Fitting a minibinder to a MarR-type protein from Bdellovibrio

How does a small protein grip a surface that is part oily and part polar? On this target, an HTH MarR-type domain-containing protein from Bdellovibrio, aromatic rings and aliphatic side chains lie among hydroxyls, amides and charges of both signs. A binder has to cover the first kind without leaving the second stranded, away from water and with no partner.

The target sequence is: MSNEIPESLRLFLRRNINSVSLLDVLFLLKRGAPQTWSPEELSVEMRTNKSYAASQLAELQALNLIHLDGTKYIYDPSPQDREMIEALESLYNSRRSTVINFIYSQPIDSIRDFADAFKIKKD

The starting binder, 76 residues with three helices, is: MFIFKYVKDRRERRRLRRAARRAVYLYKRGLLKEEELPEFYKEAVKYILGLDESVDELYFIAYELERYVNELIYED

Nothing here is measured in a lab: every structure and every effect is computed. Each variant carries a swap in the binder and is compared with the parent, the best design so far.

How does the Glu34→Tyr variant bind compared with the parent? Prediction: far more weakly. Glu34, in helix 2, only grazes the target's Asn18, and with tyrosine there the model finds no dependable placement for the binder. So faint a contact hardly explains the loss, though a bulky ring may fit poorly at this polar spot.

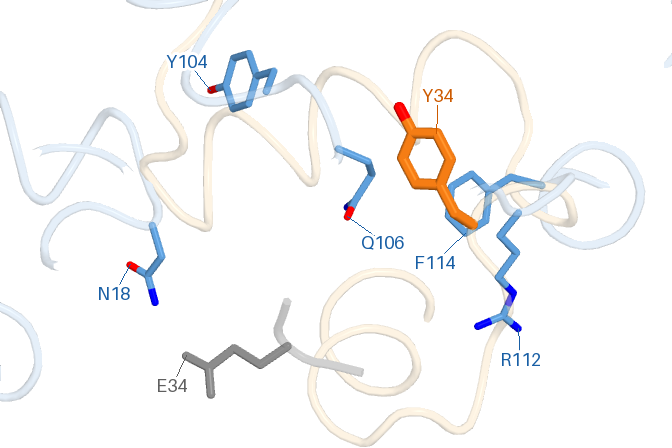
Glu34→Tyr, overlaid on the parent's pose near the target's Asn18 and Tyr104, with the old side chain gray, the new one orange and target residues blue. Dashes in these pictures mark polar contacts in a single prediction; the discussion ignores those that don't recur across predictions.

Briefly, what does Arg18→Phe do to binding? Prediction: it impairs it severely. Arg18, in helix 1, has no lasting contact with the target, yet trading its charge for a phenyl ring leaves the docking uncertain. The contacts offer no explanation.

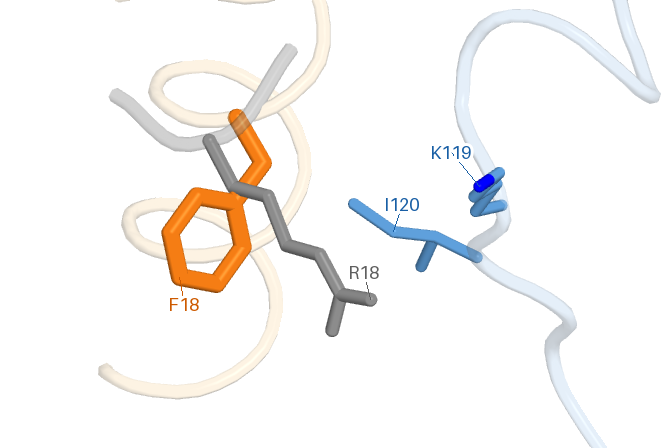
Arg18→Phe, overlaid on the parent's pose, with the target's Lys119 and Ile120.

What follows from Leu32→Met for target engagement? Prediction: probably much weaker engagement. Leu32, in the loop after helix 1, rests against the target's Phe114, while the methionine variant has no convincing pose. Both residues are hydrophobic, so the compact, branched shape of leucine may be what matters.

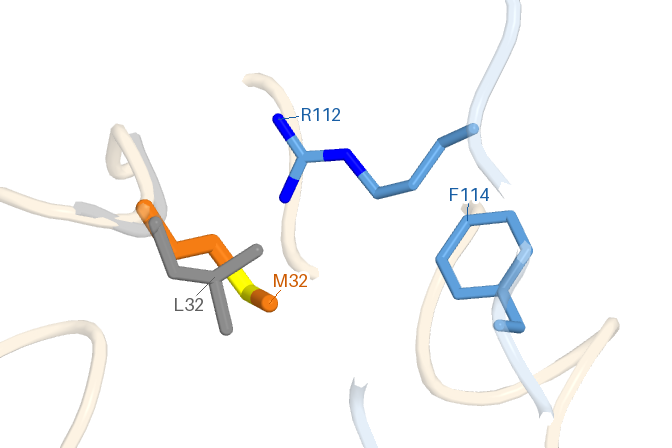
Leu32→Met with the target's Arg112 and Phe114.

Does the Asp56→Lys variant hold the target more tightly? Prediction: seemingly not; its grip loosens greatly. Asp56, in helix 3, lies against the target's Ser97 and hydrogen-bonds to it. With lysine, no reliable complex emerges. A long, positive side chain may be unwelcome here, since that serine directly follows the target's Arg96.

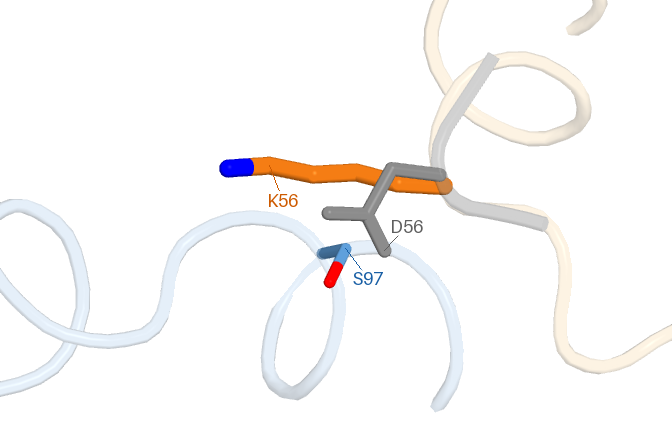
Asp56→Lys, overlaid on the parent's pose, with the target's Ser97.

How does Tyr41→Phe compare with the parent? Prediction: it binds far more weakly. Tyr41, in helix 2, presses on the target's Tyr104. Phenylalanine keeps the ring and drops only the hydroxyl, yet the binder's placement becomes doubtful. That hydroxyl shows no hydrogen bond to the target, so the contacts leave the result unexplained.

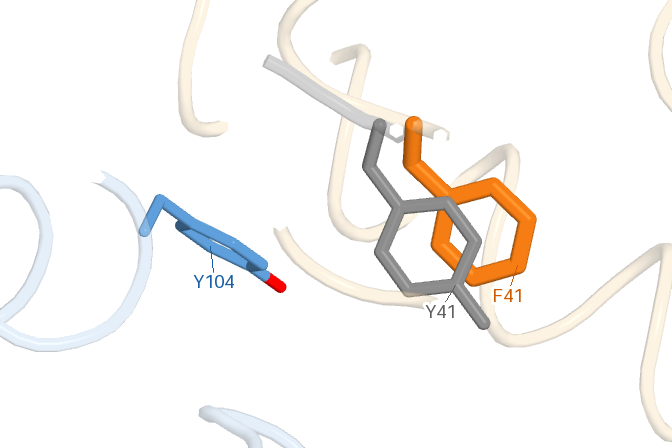
Tyr41→Phe with the target's Tyr104.

What about Glu66→Ile and binding? Prediction: it is badly impaired. Glu66, in helix 3, sits against the target's Ser19 and Val20, and hydrogen-bonds to the backbone of Val20 and Ser21 and to Tyr104. The isoleucine variant has no trustworthy pose. A carboxylate suits backbone NH groups exposed at the start of a helix, and a hydrocarbon would presumably leave them unsatisfied.

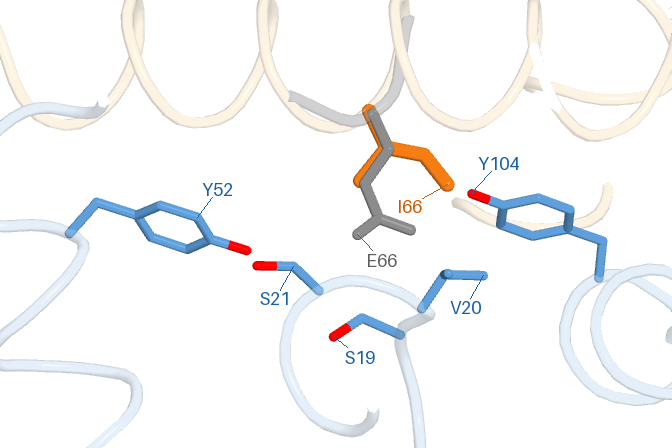
Glu66→Ile, overlaid on the parent's pose, with the target's Ser19, Val20, Ser21 and Tyr104.

What should we expect of engagement after Arg18→Tyr? Prediction: it is probably much weaker. Again the arginine has no stable contact to lose, and again no clear docking survives. Adding a hydroxyl to the ring does not rescue this helix 1 position.

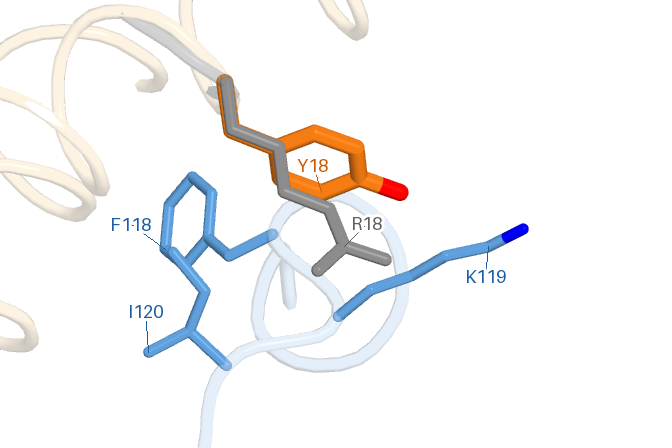
Arg18→Tyr, overlaid on the parent's pose, with the target's Phe118, Lys119 and Ile120.

Does Ala44→Pro tighten the hold? Prediction: apparently not; it loosens sharply. Ala44, in helix 2, sets its methyl against the target's Phe118, and the proline variant cannot be placed with confidence. Proline lacks the backbone NH that a helix needs and crowds the preceding turn, so it may distort this close fit.

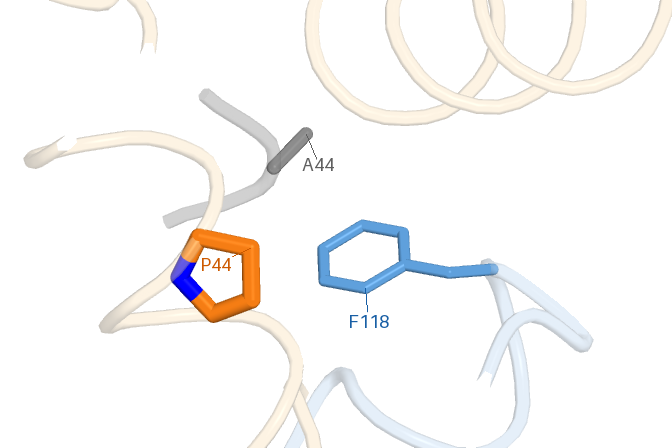
Ala44→Pro, overlaid on the parent's pose, with the target's Phe118.

How well does the Tyr59→Leu variant bind next to the parent? Prediction: much more weakly. Tyr59, in helix 3, covers the target's Ile100 and Asn101 and hydrogen-bonds to the latter. With leucine, the arrangement of the chains is uncertain. Tyrosine offers both a broad face and a polar tip, and leucine probably replaces neither adequately.

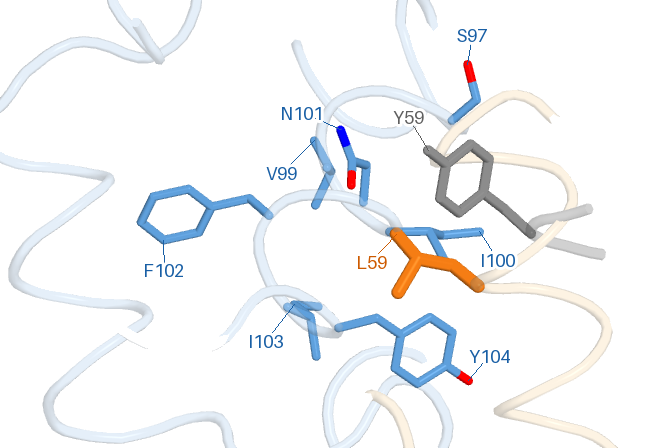
Tyr59→Leu, overlaid on the parent's pose, with target residues including Ser97, Ile100 and Asn101.

In short, how does Arg18→Met affect binding? Prediction: it impairs it greatly. Methionine is long and flexible like arginine, but it too gives no dependable complex. Every replacement so far removes the positive charge, which may serve the binder's own fold or its overall electrostatics; no direct contact accounts for the effect.

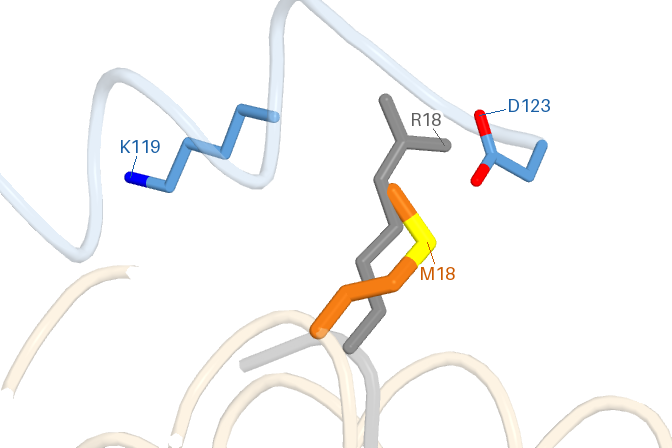
Arg18→Met with the target's Lys119 and Asp123.

What is the consequence of Glu34→Arg for engagement? Prediction: probably much stronger engagement. Where glutamate merely brushed the target's Asn18, arginine forms a salt bridge with the target's Glu59. Reach and positive charge together plausibly explain why it succeeds where tyrosine does not.

Elsewhere, the binder's Glu71 comes to rest on the target's Tyr52. The binder also loses Glu36's packing on the target's Arg112, and the hydrogen bonds from Asn70 to the target's Tyr52 and from Tyr74's backbone to the target's Asn49. This variant becomes the parent.

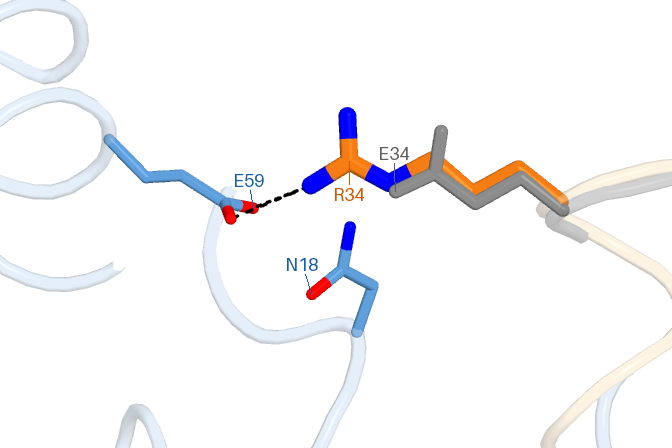
Glu34→Arg with the target's Asn18 and Glu59.

Is the hold any tighter with Tyr74→Gln? Prediction: seemingly not; it is far looser. Tyr74, near the end of helix 3, spreads across the target's Ser51, Tyr52 and Ser55, whereas the glutamine variant finds no convincing pose. A slim polar side chain probably cannot cover this patch as a ring does.

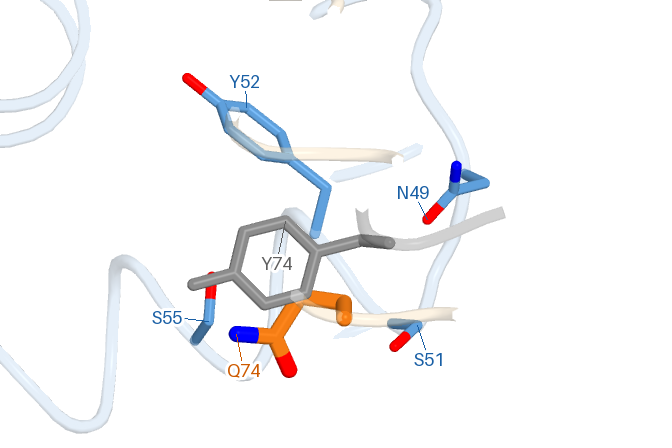
Tyr74→Gln with the target's Asn49, Ser51, Tyr52 and Ser55.

How does the Arg29→Lys variant bind relative to the parent? Prediction: more tightly. Neither side chain at this helix 1 position keeps contact with the target, and the charge is unchanged. The binder's Glu35 gains a backbone hydrogen bond to the target's Gln106, and its Glu39 settles against the same residue, while its Glu71 stops resting on the target's Thr48 and Tyr52. The benefit seems indirect, and its cause is unclear. Lys29 joins Arg34 in the parent.

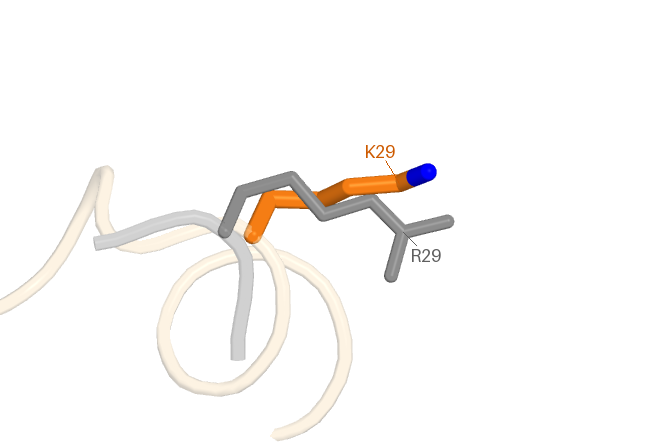
Arg29→Lys, with no target residue close enough to be drawn.

Briefly, what of Ala44→Tyr and binding? Prediction: it is severely impaired. A ring might seem a natural partner for the target's Phe118, which the alanine touches, but no reliable docking results. Taken with proline, this suggests that the spot needs a small residue that sits easily in a helix.

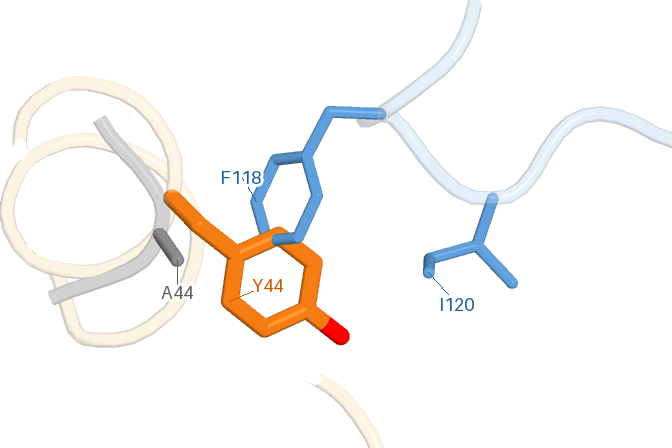
Ala44→Tyr, overlaid on the parent's pose, with the target's Phe118 and Ile120.

Where does Phe60→Glu leave target engagement? Prediction: probably stronger. Phe60, in helix 3, leans on the target's Arg96. Glutamate keeps that contact and adds a salt bridge, so matching the arginine's charge appears to be worth more than covering it with a ring. The binder's Lys42 also gains a hydrogen bond to the target's Asn101, while the backbone of its Tyr63 loses one to the target's Tyr104. Glu60 is carried forward in the parent.

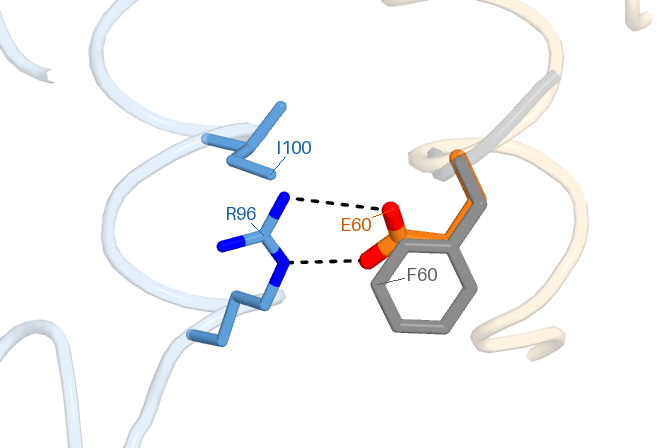
Phe60→Glu with the target's Arg96 and Ile100.

Does the Asp56→Ser variant grip more tightly? Prediction: seemingly not; its grip stays similar. Aspartate's hydrogen bond to the target's Ser97 dwindles to a faint touch, and the binder's Leu31 loses its backbone hydrogen bond to the target's Arg112. The bond to Ser97 thus looks dispensable in this parent, suggesting that lysine's trouble lay in its length or charge. Asp56 stays.

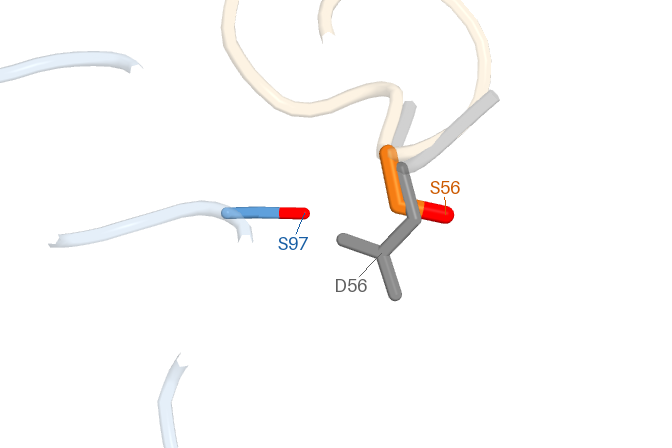
Asp56→Ser with the target's Ser97.

How does binding by the Glu39→Val variant compare? Prediction: it binds about as the parent does. Both side chains at this helix 2 position lie against the target's Phe114, so the contact apparently needs no charge. The binder's Glu71 returns to the target's Thr48 and Tyr52 without evident benefit. The parent keeps Glu39.

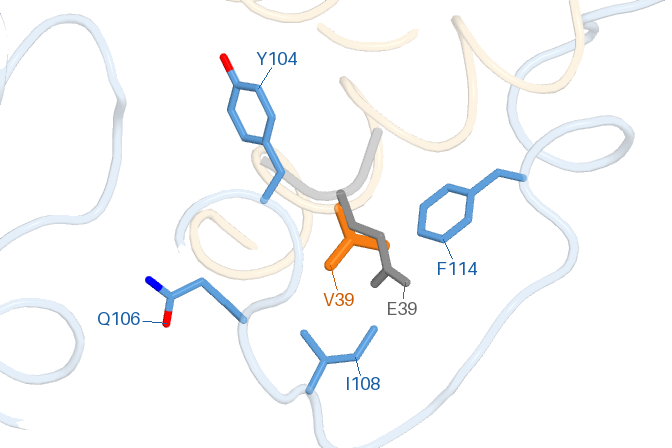
Glu39→Val with the target's Tyr104, Gln106, Ile108 and Phe114.

And Arg15→Glu, what does it do for binding? Prediction: essentially no effect. In helix 1, the arginine skims the target's Lys121 and the glutamate skims the target's Ile120. No salt bridge forms, and the position is probably too peripheral for the charge reversal to count. Arg15 remains.

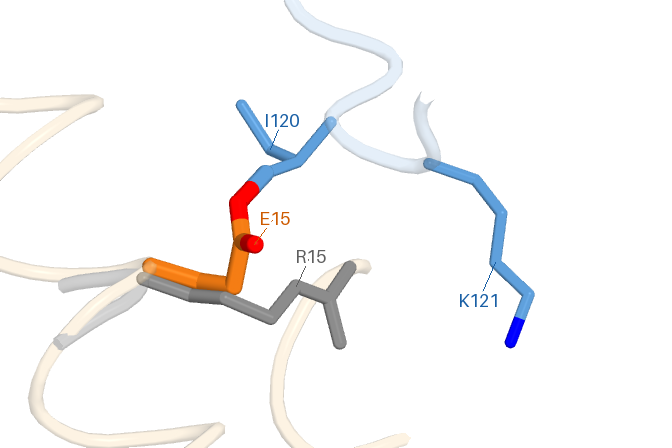
Arg15→Glu with the target's Ile120 and Lys121.

What does Tyr74→Asp mean for engagement? Prediction: probably a large drop. Aspartate still touches the target's Tyr52 but gives up the target's Ser51 and Ser55. The binder's Lys42 and Arg67 lose hydrogen bonds to the target's Asn101 and Met46 backbone, respectively. New hydrogen bonds from its Glu66 and Asn70 to the target's Ser21 and Tyr52, and Asp56's packing on the target's Ser97, do not compensate. As with glutamine, the missing ring is the likely cause, and Tyr74 is kept.

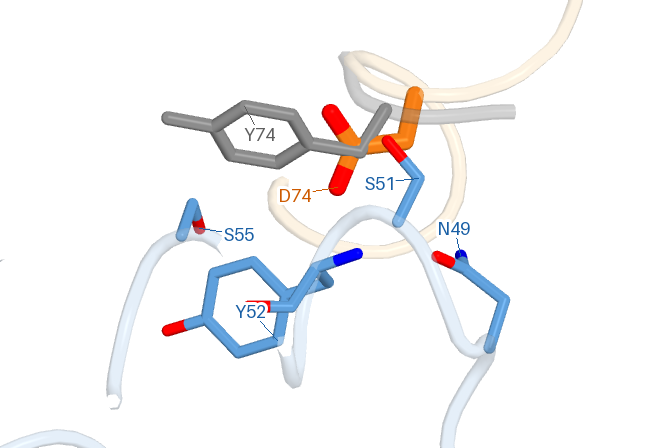
Tyr74→Asp with the target's Asn49, Ser51, Tyr52 and Ser55.

The best design overall carries Arg29→Lys/Glu34→Arg/Phe60→Glu. Its interface is modelled with confidence, and it is predicted to bind far better than the starting design.

Its sequence is: MFIFKYVKDRRERRRLRRAARRAVYLYKKGLLKREELPEFYKEAVKYILGLDESVDELYEIAYELERYVNELIYED

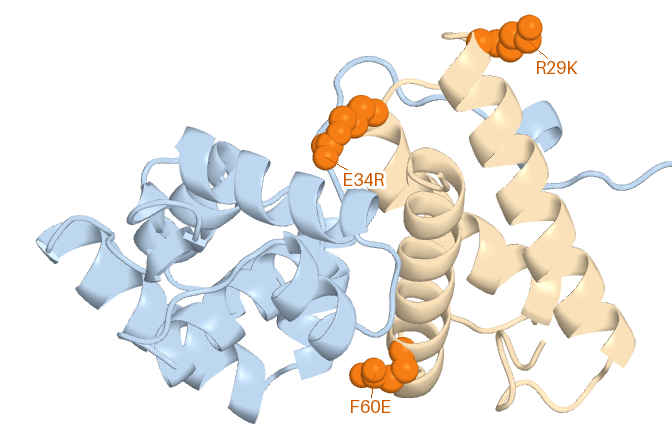
The whole final complex, target pale blue and binder pale orange, with the side chains that differ from the start as orange spheres.

So what does this target want from a binder? The predictions favor complementary charges that reach a partner: arginine at binder position 34 for the target's Glu59, and glutamate at 60 for the target's Arg96. They favor keeping the binder's Glu66 against the backbone of the target's Val20 and Ser21, and tyrosines at 41, 59 and 74, facing the target's Tyr104, Ile100 with Asn101, and the patch around Tyr52, respectively. The target's Phe114 and Phe118 appear well served by a branched leucine at 32 and a small alanine at 44.

Away from direct contact, the predictions prefer arginine at binder position 18 and lysine at 29, for reasons the interface does not reveal. There is latitude for glutamate at 15, valine at 39 and serine at 56. They argue against tyrosine at 34, proline or bulk at 44, lysine at 56, a hydrocarbon at 66, and smaller polar side chains in place of the ring at 74. Even swaps as mild as methionine at 32 or phenylalanine at 41 are predicted to be costly in the starting design.